Biochemist: Exposed hydrophobic side chains need covering, and backbone groups taken out of water need new hydrogen-bond partners. How can one minibinder supply both on this type II toxin-antitoxin system PemK/MazF family toxin from Mobiluncus mulieris?

The target is: MTPTKGREQNGRRPVLVISAAQYHDIIDALAIVVPISTTDRGWPNHIRLTDLARSSWAMTEQPRTIAQQRLKARIGTATPEELAQVLSWVIDFISL

The starting binder is: SEEEEEEDEASEDELKLLFIRFFYKLAEGDEEIQAQMSEIIDELAKSGDVKKAFEKIKAIAKENNLLKIVKDPGIAYLEAIEES

This is the structural model for those sequences.
């Protein structure tokens, strides 16, 4: 993780769940996530998420699987269009 | 370490396999597209080559704009992780 992660202050980090809800129950209660940043670095693969309280970008180069129990407070949503863009970039990074 | 490397490799393959299933489900209702994907899944079962199967499935999904039919929103959460 970056040394300047002070946005969330307690080692809790915003993430976007990009798997469909049905995947949460299929594979050992796992979720696929990407991290969310409140800093716009201007990279084409950082996707603006418009339905969060803070200005937010999904960082699509860093997909991870995590246990669903690590998902705590719900902080908003990505629209289906935003999610489709995120998924498109993520699958390209996995292939690289 | 060897365990770290195996865990990371398994995690990448797990991610690819989840996406293969995801795309197969998105193609539900289009028999021609699902038949193409089934052929690739059969090849995967024989070869074990998860990376090649994923790349082929991804190409089919992109050529047919399958991501545009995703209807569910993504949900954002705070993830509990260890302090660093």
């Amino acid at each position: 993780m970056t040394p300047t992660k002070g946005r969330e202050q307690n080692g809790r980090r915003p993430v976007l769940v990009i798997s469909a809800a049905q995947y949460h129950d299929i594979i050992d209660a796992l979720a696929i996530v990407v991290p969310i940043s409140t800093t716009d670095r201007g990279w084409p693969n950082h996707i603006r998420l418009t339905d969060l309280a803070r200005s937010s970008w999904a960082m699509t180069e860093q997909p991870r699987t995590i246990a669903q129990q690590r998902l705590k407070a719900r902080i908003g949503t990505a629209t289906p269009e935003e999610l489709a863009q995120v998924l498109s970039w993520v699958i390209d990074f996995i292939s690289l | 370490s060897e365990e770290e490397e195996e865990e990371d490799e398994a995690s990448e393959d797990e991610l690819k396999l989840l996406f293969i299933r995801f795309f197969y489900k998105l193609a539900e209702g289009d028999e021609e597209i699902q038949a193409q994907m089934s052929e690739i899944i059969d090849e995967l079962a024989k070869s074990g080559d998860v990376k090649k199967a994923f790349e082929k499935i991804k190409a089919i999904a992109k050529e047919n704009n399958l991501l545009k039919i995703v209807k569910d929103p993504g949900i954002a959460y705070l993830e509990a992780i260890e302090e660093s």

Structural biologist: The binder's first and third helices cover a patch around target I32, L87, I91 and I94, while its strand pairs with target backbone. All structures here, and all verdicts on whether binding rises, falls or holds, are computed rather than measured. Each round mutates the best binder so far, the baseline.

Biochemist: What do F23M in the first helix and A76N in the strand do?

Structural biologist: The variant is predicted to bind far worse. F23 originally touches target I91, and A76 pairs with target I75 and G76. No reliable pose emerges, so the cause stays open.

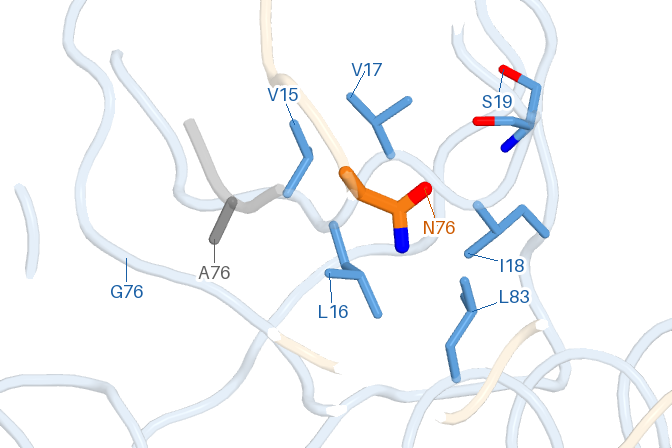
A76N overlaid on the earlier pose, with the old side chain gray, the new one orange and target residues, including V17 and G76, blue. Here and below, any dashes link polar atoms that lie close in one sampled model; some don't hold up in repeat predictions, and the text doesn't count them.

Biochemist: And F19N in the first helix, with A80V in the tail?

Structural biologist: Computed binding drops sharply, with no trustworthy pose. F19 normally covers target I32, L87, V90, I91 and I94, where a polar amide probably fits poorly. A80V, beside target K72, may also contribute.

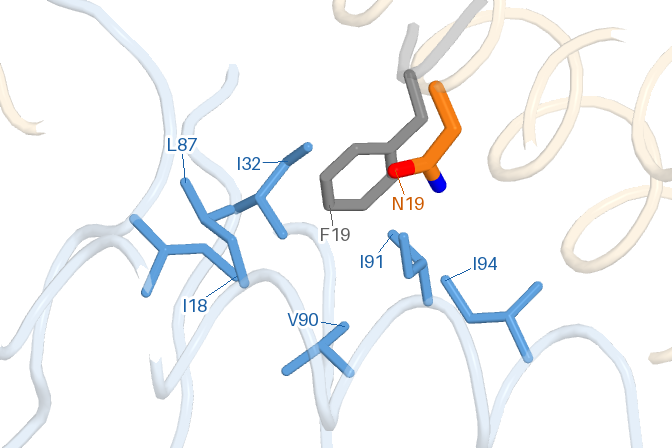
F19N overlaid on the earlier pose, with target I32, L87 and I94.

Biochemist: How about A76E, with E83M in the tail?

Structural biologist: Computed binding is about level, so neither stays. The pose shifts, and E76 pairs with target V15 instead of I75 and G76, perhaps an even trade. Binder position 83 makes little contact either way.

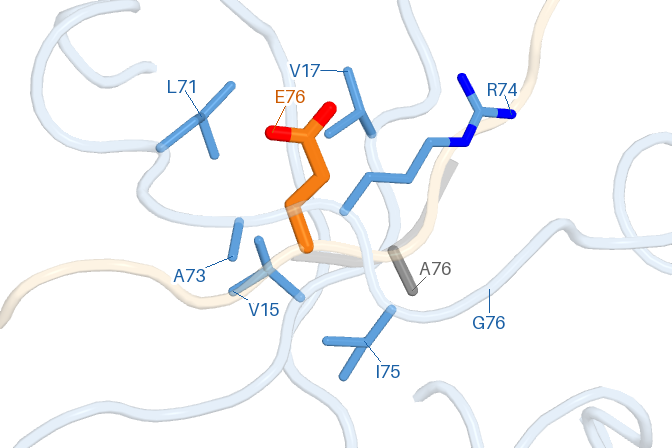
A76E with target V15, V17 and R74.

Biochemist: F54Y in the third helix and I75V in the strand?

Structural biologist: That pair is predicted to bind much worse. F54 lies against target I91, I94 and S95, and binder I75 against target R74. Without a dependable new pose, I cannot blame either mutation.

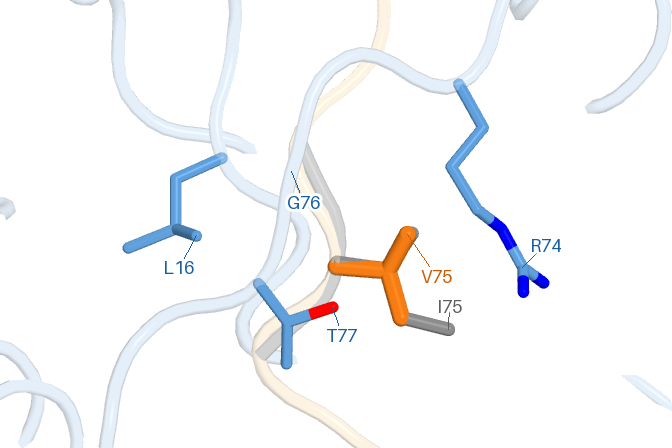
Binder I75V with target R74 and G76.

Biochemist: What about Y77E in the strand and I81V in the tail?

Structural biologist: Computed binding goes down. In a shifted pose, E77 forms a salt bridge with target R12, but the tyrosine's packing against target V17, L71, A73 and R74 is gone. Binder residue 81 moves from target G11 and R13 to R70.

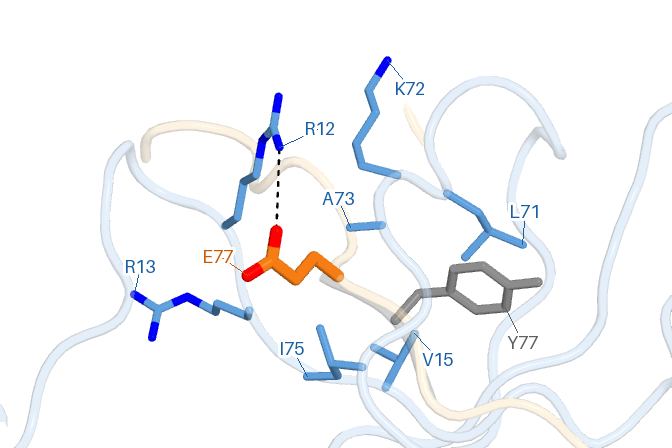
Y77E with target R12, K72 and A73.

Biochemist: F22M in the first helix, plus D72N just before the strand?

Structural biologist: Predicted binding is essentially unchanged, and the starting design remains the baseline. Methionine, also hydrophobic, keeps the ring's contacts with target Y23 and L87. Binder residue 72 only grazes the target in both forms.

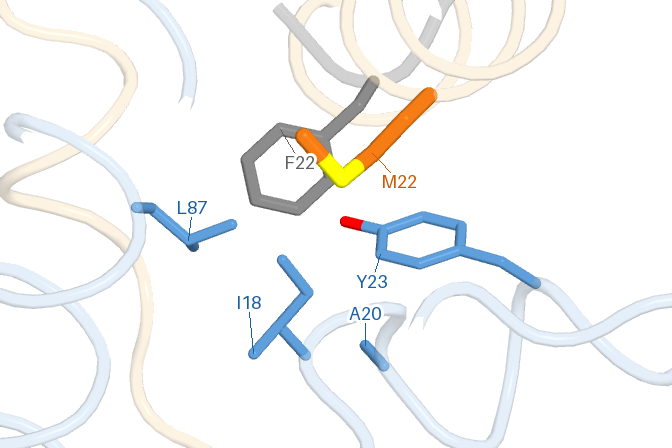
F22M with target Y23 and L87.

Biochemist: What happens with G74P and Y77T, both in the strand?

Structural biologist: This design is predicted to bind better and becomes the baseline. The strand's pairing slips by one residue: binder position 74 switches from target A78 to V17, and position 77 from target V15 to K72 and A73. Proline's rigidity and threonine's preference for strands may suit this register, though their effects are not separated.

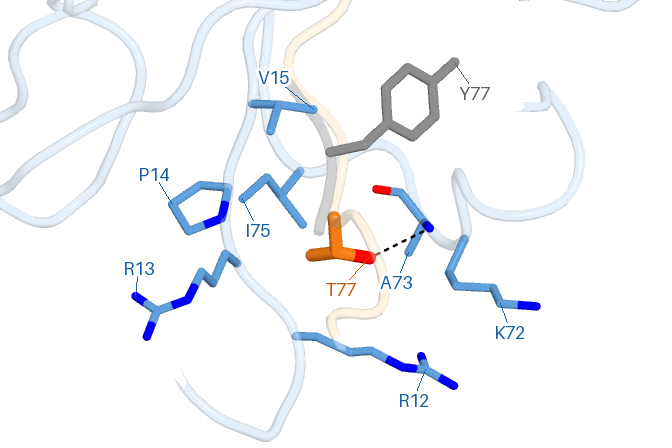
Y77T with target R12, K72 and A73.

Biochemist: And P73G with L78I, at the strand's two ends?

Structural biologist: Computed binding falls. Binder residue 73 loses its pairing with target A78, and residue 78 leaves target V15, I66 and R70 for the pocket around I36 and L52. The strand apparently settles into a less favorable register.

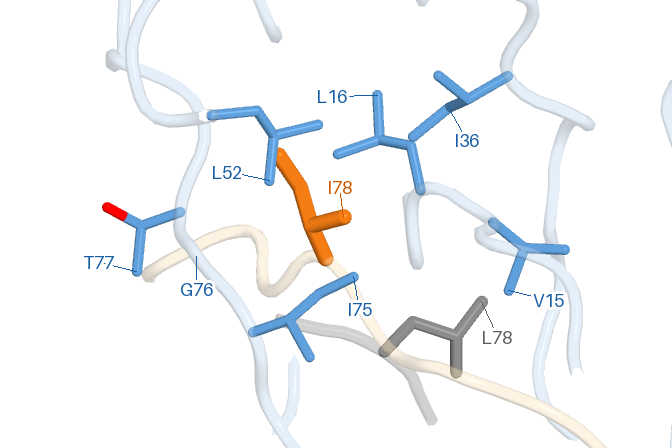
L78I, with the old binder overlaid on the new pose, and target I36 and L52.

Biochemist: K16R in the first helix and E79P in the tail?

Structural biologist: Computed binding goes far down, and no credible pose results. K16 hydrogen-bonds to target I94's backbone, while E79 pairs with target R70 and forms a salt bridge with K72. Proline lacks both charge and a backbone NH, which might matter in this baseline.

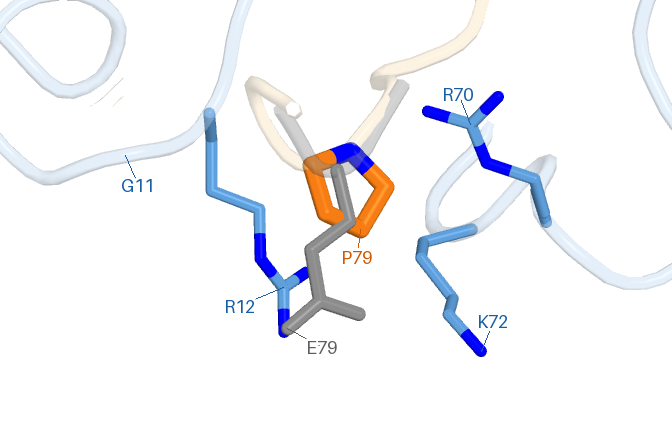
E79P with target R70 and K72.

Biochemist: How do L15I in the first helix and I75W fare?

Structural biologist: The result is predicted to bind far worse. L15 touches target I32, T65 and I94, and binder I75 now occupies the pocket at target I36, L49 and L52. Tryptophan may be too bulky there, but the new pose is too uncertain to tell.

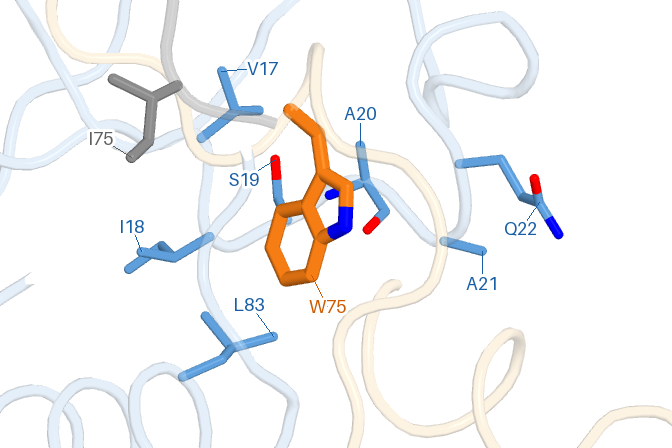
Binder I75W overlaid on the earlier pose, with target V17, S19 and L83.

Biochemist: What about D72P together with P73G?

Structural biologist: Computed binding goes up, and both are kept. Binder residue 72 trades target T77 for P80, which binder V70 also reaches, while G73 retains the pairing with target A78. The neighboring proline may supply restraint that glycine lacks in the L78I variant.

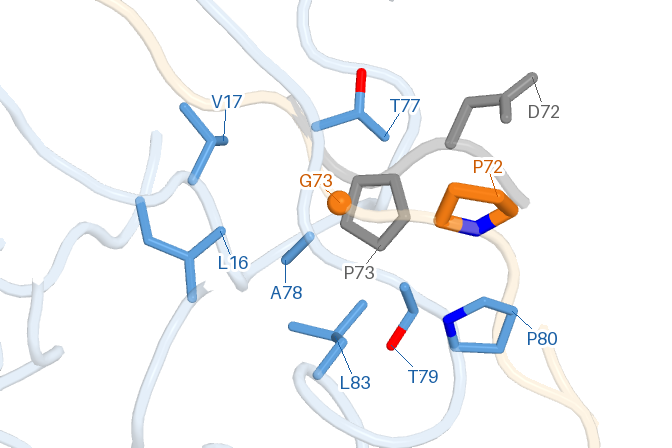
D72P and P73G with target A78 and P80.

Biochemist: P74D and I81L?

Structural biologist: They send computed binding steeply down, leaving the pose unresolved. P74 rests against target V17, A21 and R74, and I81 against target R70. Aspartate could sacrifice nonpolar packing and rigidity, though it is not tested alone.

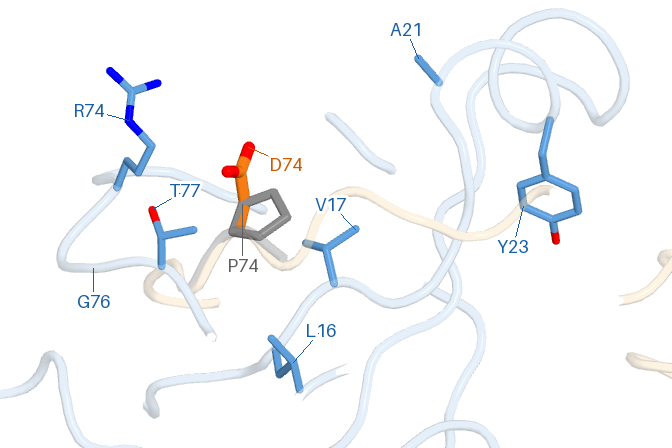
P74D with target V17, A21 and R74.

Biochemist: E6A and K25E, both in the first helix?

Structural biologist: The variant is predicted to bind better and takes over as baseline. Binder position 6 has no lasting contact, position 25 loses a salt bridge to target D25, and P74 gains contact with target A20. These contacts do not really explain the gain.

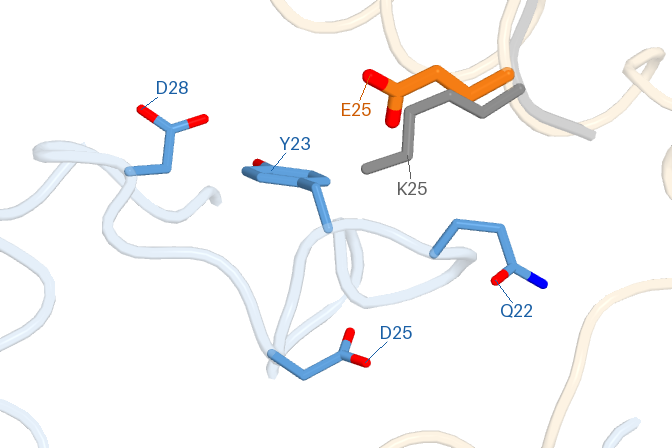
K25E with target Q22 and D25.

Biochemist: What of F54H and E55N in the third helix?

Structural biologist: Computed binding declines. H54 adds hydrogen bonds to target I91 and S95, and N55 keeps one to S95, but binder K62 loses contact with target I91. Perhaps polar bonds cannot replace phenylalanine's hydrophobic cover.

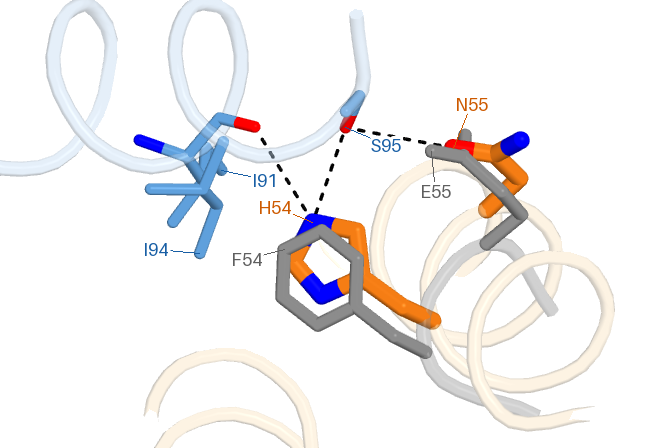
F54H and E55N with target I91, I94 and S95.

Biochemist: And K16R with E79P on the present baseline?

Structural biologist: Here they raise computed binding, and both carry forward. R16 keeps lysine's contacts with target I94. P79 still touches target K72 but gives up the salt bridge and the bonds to target R70, while binder K51 and E55 gain contacts with target L96. The intervening mutations apparently change what this pair does, though how is unclear.

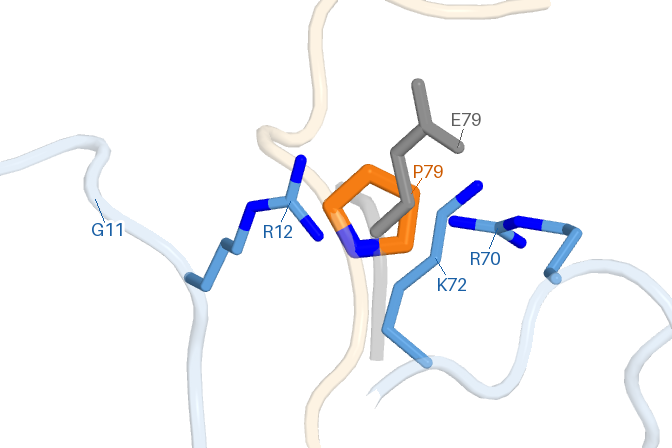
E79P with target R12, R70 and K72.

Biochemist: What do E25W and G73W give?

Structural biologist: A design predicted to bind much worse. W25 reaches target Y23, and W73 adds packing on target I18, S19, A20 and L83. However, binder E14 and L18 lose target T65, and K51 loses target L96, so the added bulk may unseat the helices.

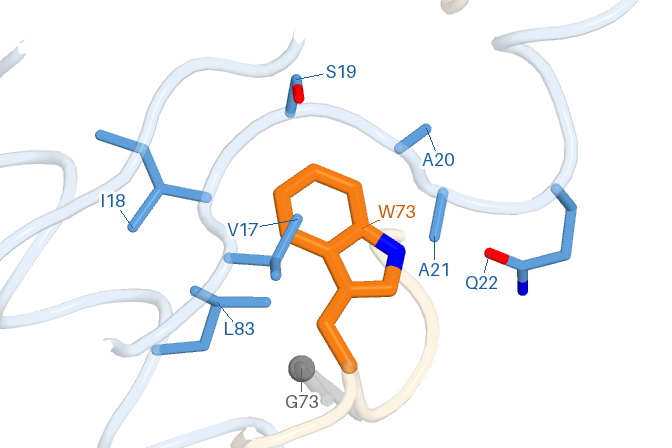
G73W with target I18, A20 and L83.

Biochemist: L15F and L26N in the first helix?

Structural biologist: Computed binding goes down heavily. F15 adds contacts with target R64 and T65, but binder L18, F19 and L67 each lose some packing, possibly through crowding. N26 also drops leucine's contact with target Q22.

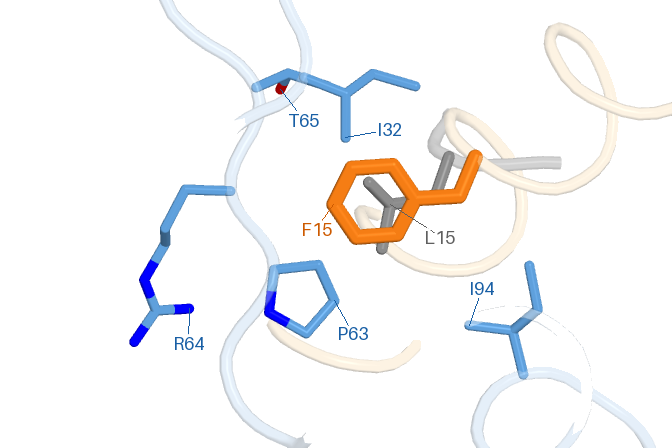
L15F with target I32, P63 and T65.

Biochemist: And L26Q with F54Y?

Structural biologist: This is predicted to bind far worse. Q26 loses target Q22. Y54 still touches target I94, but binder R16 loses its hydrogen bond there and F19 leaves target I32. Either added polar group could be responsible.

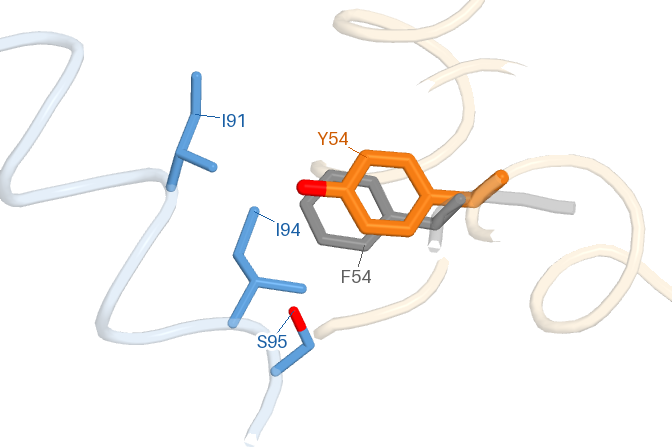
F54Y with target I91, I94 and S95.

Biochemist: Which design comes out best overall?

Structural biologist: The one carrying E6A, K16R, K25E, D72P, P73G, G74P, Y77T and E79P. It is predicted to bind far better than the start, with a confidently modelled interface.

Its sequence is: SEEEEAEDEASEDELRLLFIRFFYELAEGDEEIQAQMSEIIDELAKSGDVKKAFEKIKAIAKENNLLKIVKPGPIATLPAIEES

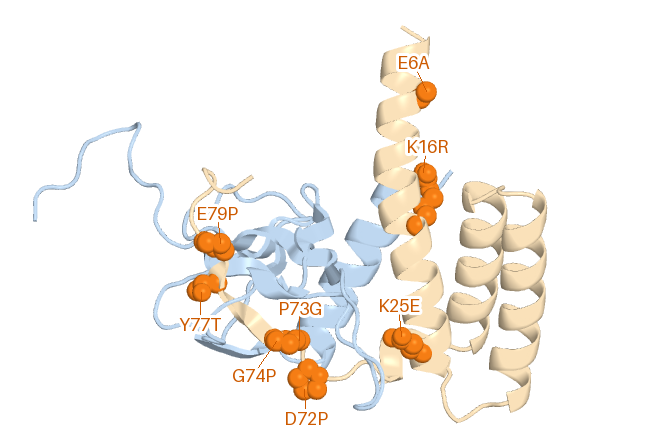
The final complex, with the target pale blue, the binder pale orange and side chains that differ from the start as orange spheres.

Biochemist: So what does this target want from a binder?

Structural biologist: The predictions favor hydrophobic cover for target I32, L87, I91 and I94, supplied by binder L15, L18, F19, F22, F23, F54 and L67, with methionine apparently tolerated at 22. They also favor a strand paired in register with target backbone: P72, G73 and P74 leading in, I75 against target I36 and L52, T77 hydrogen-bonding to target A73, and L78 on target V15 and I66.

They disfavor variants with more polar residues at binder positions 19, 26, 54 or 74, or large aromatics at 15, 73 or 75, although paired mutations make each assignment tentative. Extra contacts alone do not ensure better computed binding, and a pair rejected on one baseline can help on another.